# Designing a minibinder against a hemolysin homologue

A lone tryptophan, set in a loop, stands out among the charged, polar and oily residues of this site. The target is a hemolysin homologue from Bdellovibrionota, possibly a single domain of it, and the binder has 75 residues. Nothing here is measured: every structure is predicted, and every judgment about binding is inferred from those predictions.

Target sequence: MIMERPDFIQNCEDLRSTESFSYPGDNETFVTGAHLGEMLGLKKIAVNYHILQPGDRSSWPHAHKEQEEFIFVLEGTPQVWIDGKVFDLKSGDCVSLPAGTGHAHSVINNSEDEVKLMVIGQIEAPDDRIFYPLHPERNKECDEDGWFWKDHPKHKLGSHDGLPDKKRPK

Starting binder: MDEKEAEELAKKLIKEHGLKLPEKYEILVARLVRRHRKPKNAKLVSETKNYVLYILPVKYKGKKRYIRFVAKKEK

Here is the predicted structure of the unmutated complex.
Amino acid sequence: MIMERPDFIQNCEDLRSTESFSYPGDNETFVTGAHLGEMLGLKKIAVNYHILQPGDRSSWPHAHKEQEEFIFVLEGTPQVWIDGKVFDLKSGDCVSLPAGTGHAHSVINNSEDEVKLMVIGQIEAPDDRIFYPLHPERNKECDEDGWFWKDHPKHKLGSHDGLPDKKRPK
Amino acid sequence: MDEKEAEELAKKLIKEHGLKLPEKYEILVARLVRRHRKPKNAKLVSETKNYVLYILPVKYKGKKRYIRFVAKKEK
């Protein structure tokens, strides 16, 4: 007889929800998945299971001053957008995003299948700041709330617009 | 805001908003967060058999912020 597992042992698919989100004043929706770390009581490490449908991206491109982020591709063939350039990814690939570098990032799913990511980071630090290279109105909103990264490092921005192919006007 | 303060505020908001929780529950995690993105469907971010994750707007030191918390439903 198999004993029932303790509550802190869970399959990520059992914690999965259909809830998505959008930025203030915008209709674009983003990832679904599970806030694994929080749901299971972690207070220092953020561990998020992200699911990107075909034609979705993970966020508006952004960079953090104080928060580190690490992205692991569990399944699928997404692209990672870094500073206006895109790079192909596959299962097992990792993207390391140390705090303070100013490299803005987002994951794009231009494939025909779901993309599954594990996104590991730290719980939001009170002194963190954020920069959105492609969304100046979001930077203003963040500035009003006291968390815009005014002195972010300057990186040469490539020409890629950060959009999934399906969302780009033709 | 420290975790203890965030937990107490979460308990207050549960009562004020009449959130769907059983009479007995335990707050596992609570913290004040900045508004990155709004949940598409109101205040409930996720629910499983044993857990709920809520995010609720609050005002803290003159700024619009959010309390994000996880509650474990007691059996």

Each mutant is made from the best design so far, called the template, and compared with it.

## Mutant 1: V29T, R65H

In the binder's first strand, V29 rests on target G41, while R65 in the fifth strand grazes target D145. What happens with threonine and histidine in their places?

The mutant scores above the start and becomes the template. T29 keeps G41 and also reaches target K43, while H65 has no stable partner. Threonine offers valine's branched shape plus a hydroxyl, which may suit this polar spot, but the replacements cannot be credited separately.

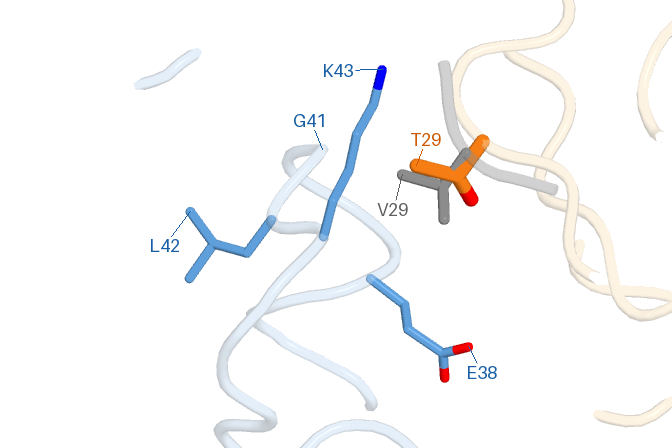
V29T near target E38, G41 and K43, with the old side chain gray, the new one orange and target residues blue. Dashes in these pictures mark polar contacts in a single prediction; the description keeps to bonds found in a majority of the models.

## Mutant 2: L28G, K38R, S46Y, K72R

Binder L28 brushes target M39 and K43, and binder K38 brushes target F21, S22 and P24. Binder S46 hydrogen-bonds to target S17, and binder K72 forms a salt bridge with target D7. How do these four strand replacements fare?

They score below the template. No reliable pose emerges, so contacts cannot explain why. Glycine may loosen its strand, or tyrosine may crowd a space that fits serine.

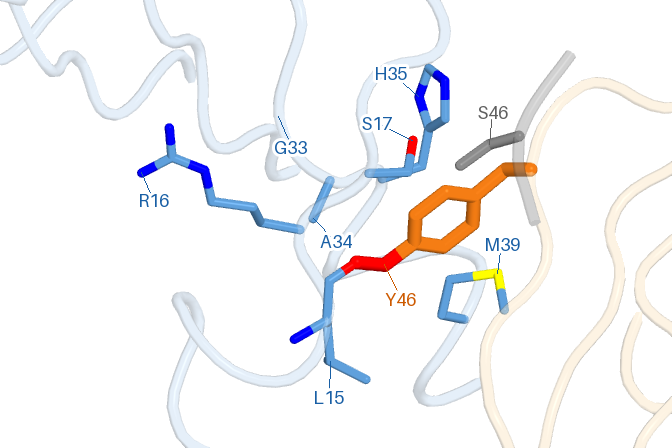
S46Y near target L15, S17, H35 and M39.

## Mutant 3: R34K, T48E, R68L, K72A

The binder's loop residue R34 makes hydrogen bonds involving target E124 and G146, and its T48 touches target L15. Binder R68 and K72 pair with target E38 and D7. What follows from replacing all four?

The mutant scores far below the template, and its placement is uncertain. Leucine and alanine cannot form the two salt bridges, a plausible cause that remains untested on its own.

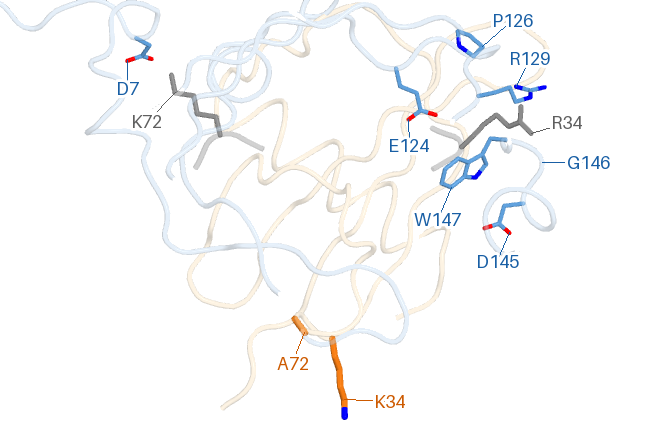
R34K and K72A, laid onto the earlier pose, near target D7, E124 and W147.

## Mutant 4: L28I

Binder L28, in the first strand, only skims target M39 and K43. Does moving its branch point matter?

This mutant scores above the template and replaces it. I28 lightly touches target E38 through G41, plus K43, and binder T29 now leans on E38. Isoleucine favors strands, so it probably helps by positioning its neighbor.

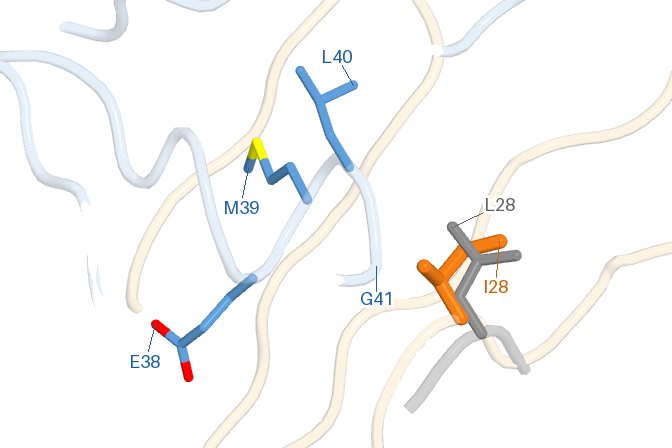
L28I beside target E38, M39, L40 and G41.

## Mutant 5: L53D, V70S

Binder L53, in the fourth strand, lies against target H35, and V70, in the fifth, covers target E38 and M39. What do smaller, polar side chains do here?

They score far below the template. D53 puts a negative charge near target E38, and S70 hardly reaches E38 or M39. Repulsion and lost packing probably both contribute.

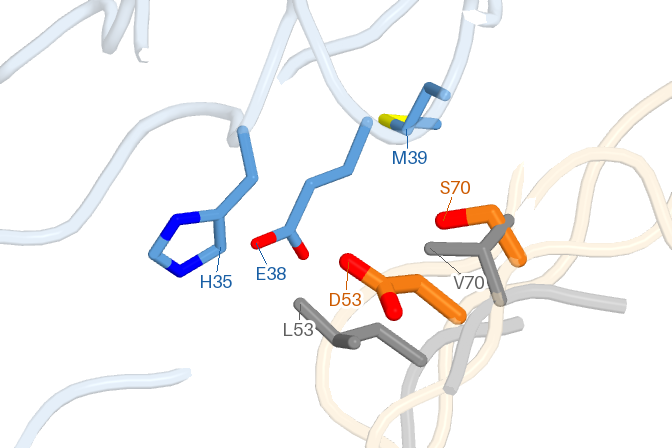
L53D and V70S facing target H35, E38 and M39.

## Mutant 6: T29V, H36G, Y51R

Binder T29 hydrogen-bonds to the backbone of target E38, and binder H36 grazes target P24 and R138. In the fourth strand, Y51 sits on target L15 and M39. Where does this trio land?

It scores about level with the template, which stays. R51 gains a salt bridge to target D7 and a hydrogen bond to the M39 backbone, while V29 loses E38 and G36 contributes little contact. Gains and losses may cancel.

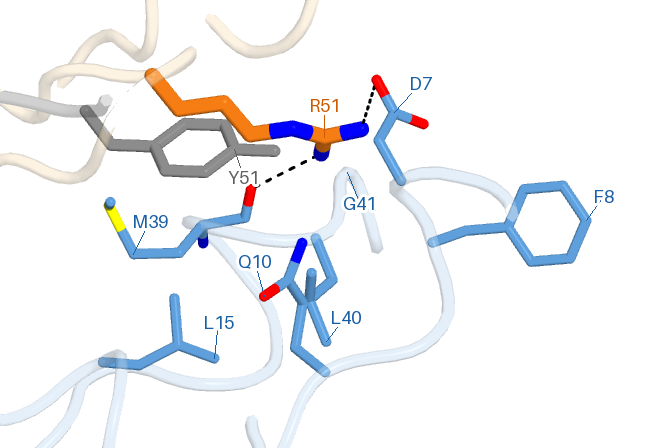
Y51R near target D7, L15, M39 and L40.

## Mutant 7: T29K, S46N, Y51M

Binder T29 holds target E38 and G41, binder S46 bonds to target S17, and binder Y51 covers target L15 and M39. How does this combination compare?

Its score falls below the template's, and the pose shifts. N46 bonds to the backbones of target L15 and H35, but K29 touches only target K43, and M51 keeps only M39. Binder K38 also loses its backbone pairing with target S22. These losses seem to outweigh the new bonds.

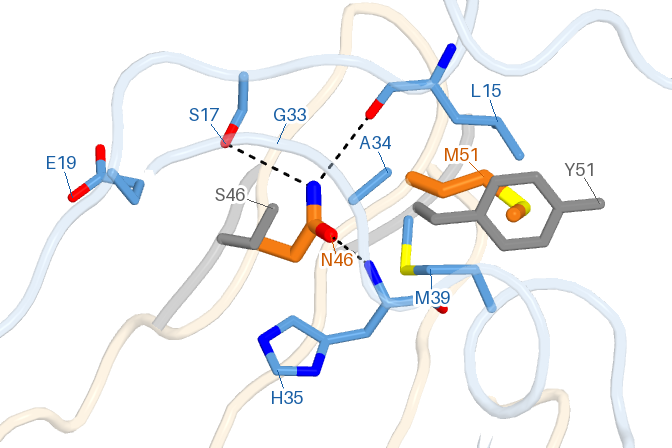
S46N and Y51M near target L15, S17, H35 and M39.

## Mutant 8: R37P, V70I

R37, in the binder's second strand, lies across target F21 and Y23, and binder V70 meets target E38 and M39. What do proline and one extra carbon bring?

The mutant scores far below the template. I70 keeps the same partners, but P37 touches target W147 instead, and the backbone pairing of binder K38 with target S22 disappears. Proline may disturb the strand in this setting, though isoleucine cannot be cleared.

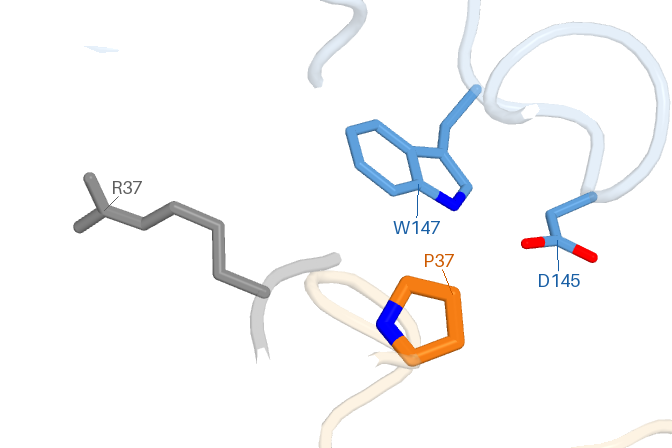
R37P near target D145 and W147, with the old binder laid onto the new pose.

## Mutant 9: E47Y

Binder E47, in the third strand, makes only faint contact with target S17 and E19. What does an aromatic ring do there?

This single replacement scores far below the template. Y47 finds no lasting partner, binder K38 loses its backbone bond to target S22, and binder T48 leaves target M39. The effect appears indirect, and the contacts at position 47 do not explain its size.

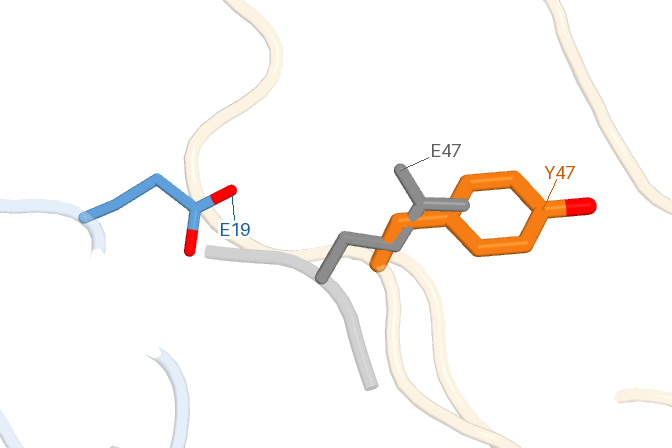
E47Y near target E19.

## Mutant 10: R35E, Y51R, L53Q

The binder's loop residue R35 brushes target E124 and W147. Binder Y51 covers target L15 and M39, and binder L53 meets target H35. How do a charge reversal and two polar replacements fare?

Together they score above the template, and all three are carried forward. R51 again pairs with target D7 and bonds to the M39 backbone. Q53 hydrogen-bonds to target H35 and E38, and E35 lightly touches target R138 and W147. Unlike aspartate, neutral glutamine can donate a hydrogen bond to E38, which likely helps, though its share is unknown.

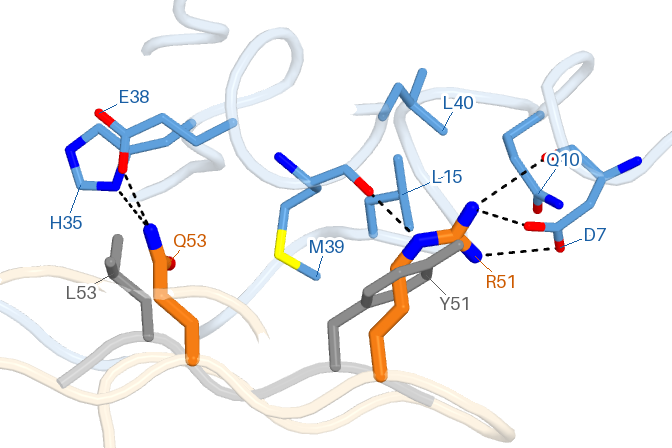
Y51R and L53Q near target D7, H35, E38 and M39.

## Mutant 11: E3Q, R34L, R51M, V70R

Binder E3, in the first helix, forms a salt bridge with target K43, as binder R34 does with target E124 and binder R51 with target D7. Binder V70 rests on target E38 and M39. What comes of redistributing these charges?

The mutant scores far below the template, with no dependable pose to inspect. Removing three salt bridges is a likely cause, and arginine may be too long for position 70.

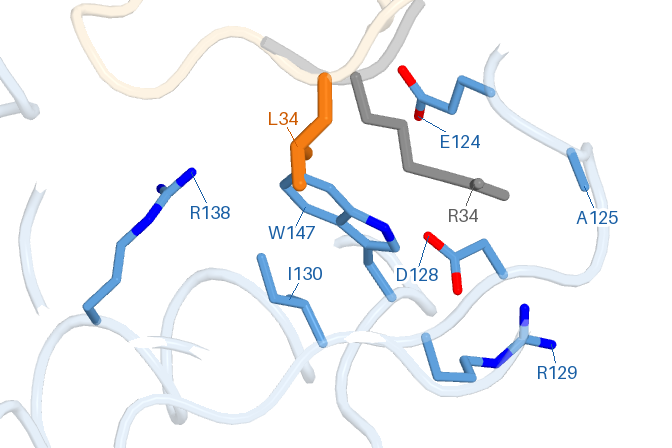
R34L, laid onto the earlier pose, near target E124, R129 and W147.

## Mutant 12: R34M, R37S, R68K, V70P

Binder R34 engages target E124, P126 and W147, and binder R37 lies on target F21 and Y23. Binder R68 and V70 both meet target E38. How does the design respond?

It scores far below the template. K68 keeps the E38 salt bridge and P70 keeps its partners, but M34 retains only W147 and S37 leaves the aromatic pair. Binder I28 and T29 also lose hydrogen bonds, perhaps because proline distorts the sheet.

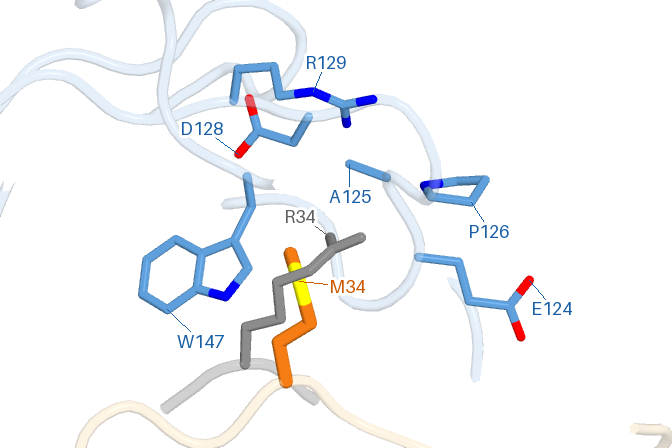
R34M near target E124, P126 and W147.

## Mutant 13: K40E

Binder K40 sits in a loop with no consistent target contact. Does reversing its charge register?

The mutant scores about the same, so the template is kept. E40 also has no partner, which probably explains the tolerance despite small contact changes elsewhere.

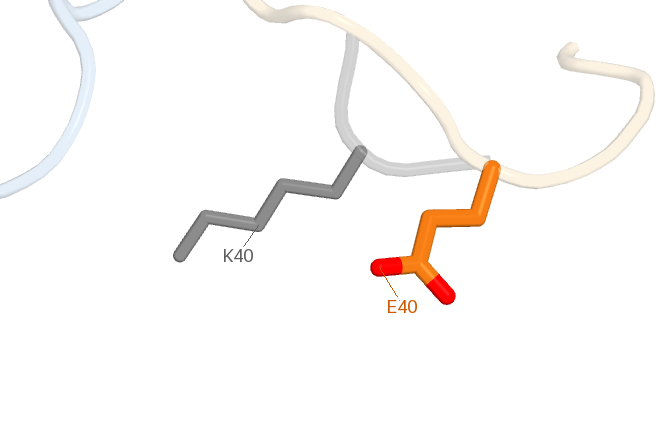
K40E, with the old binder laid onto the new pose and no target residue close enough to draw.

## Mutant 14: R34P, H36K, K38L

Binder R34 pairs with target E124, binder H36 touches target H62 and bonds to Y132, and binder K38 shares a backbone bond with target S22. What happens when this loop and strand change together?

The score lands far below the template's. K36 takes over the E124 salt bridge and L38 keeps the S22 bond, but P34 retains only target W147. The new contacts apparently fail to compensate, and proline may constrain the loop.

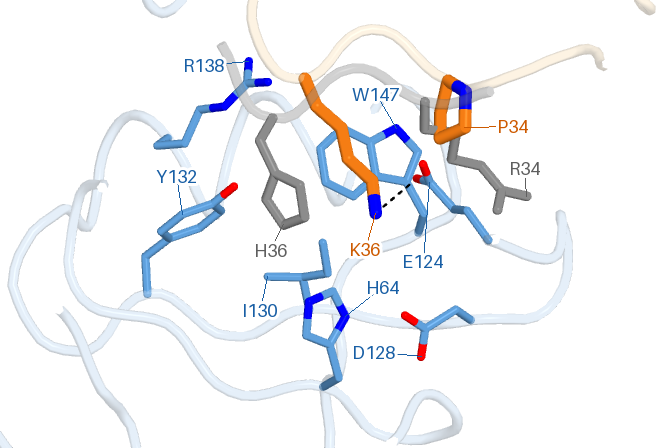
H36K and R34P near target E124, Y132, R138 and W147.

## Mutant 15: H36E, R37P, V45I, S46T

In the binder's second strand, H36 meets target H62 and Y132, and R37 lies on target F21 and Y23. In the third, V45 makes a backbone bond to target S17, and S46 skims target L15, S17 and M39. How do these four fare?

They score above the template and are all kept. The pose shifts: binder E36 now pairs backbones with target S22, and binder K38 with target S20. P37 only grazes S20 and F21, I45 touches target E19, and T46 bonds to the target's L15 backbone and meets M39. The strand pairing has slid by two residues, which may accommodate proline better than in mutant 8.

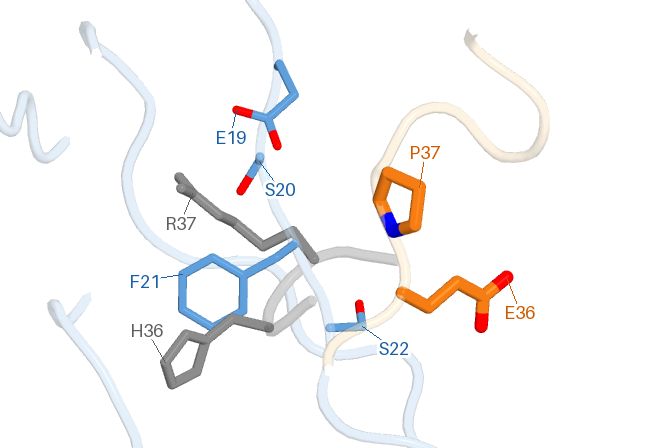
H36E and R37P along target S20, F21 and S22, with the old binder laid onto the new pose.

## What the target wants

Mutant 15 is the best design overall, scoring far above the start with a confidently predicted interface. It carries L28I, V29T, R35E, H36E, R37P, V45I, S46T, Y51R, L53Q and R65H.

Final binder: MDEKEAEELAKKLIKEHGLKLPEKYEIITARLVREEPKPKNAKLITETKNRVQYILPVKYKGKKHYIRFVAKKEK

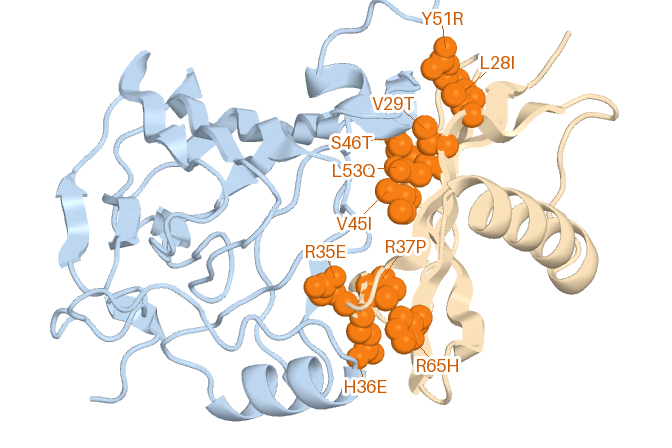
The final complex, with the target pale blue, the binder pale orange and side chains that differ from the start as orange spheres.

The predictions favor surrounding target E38 and M39. Binder R31 and R68 supply positive charges, Q53 a neutral hydrogen-bond donor, and T29, T46 and V70 compact branched side chains, with isoleucine preferred to leucine at 28. Around this core, they favor complementary charges: binder R51 and K72 for target D7, binder E3 for target K43, binder E35 for target R138, and binder K63 for target D145. Binder positions 36 and 38 contribute backbone pairing with target S22 and S20.

The predictions disfavor tyrosine at binder position 47 and, less directly, an acid at 53 beside target E38. Every mutant that replaces binder R34, which ends up against target W147, or binder V70 scores far below its template, though always with other replacements present. Proline at 37 appears to depend on the replacements that accompany it.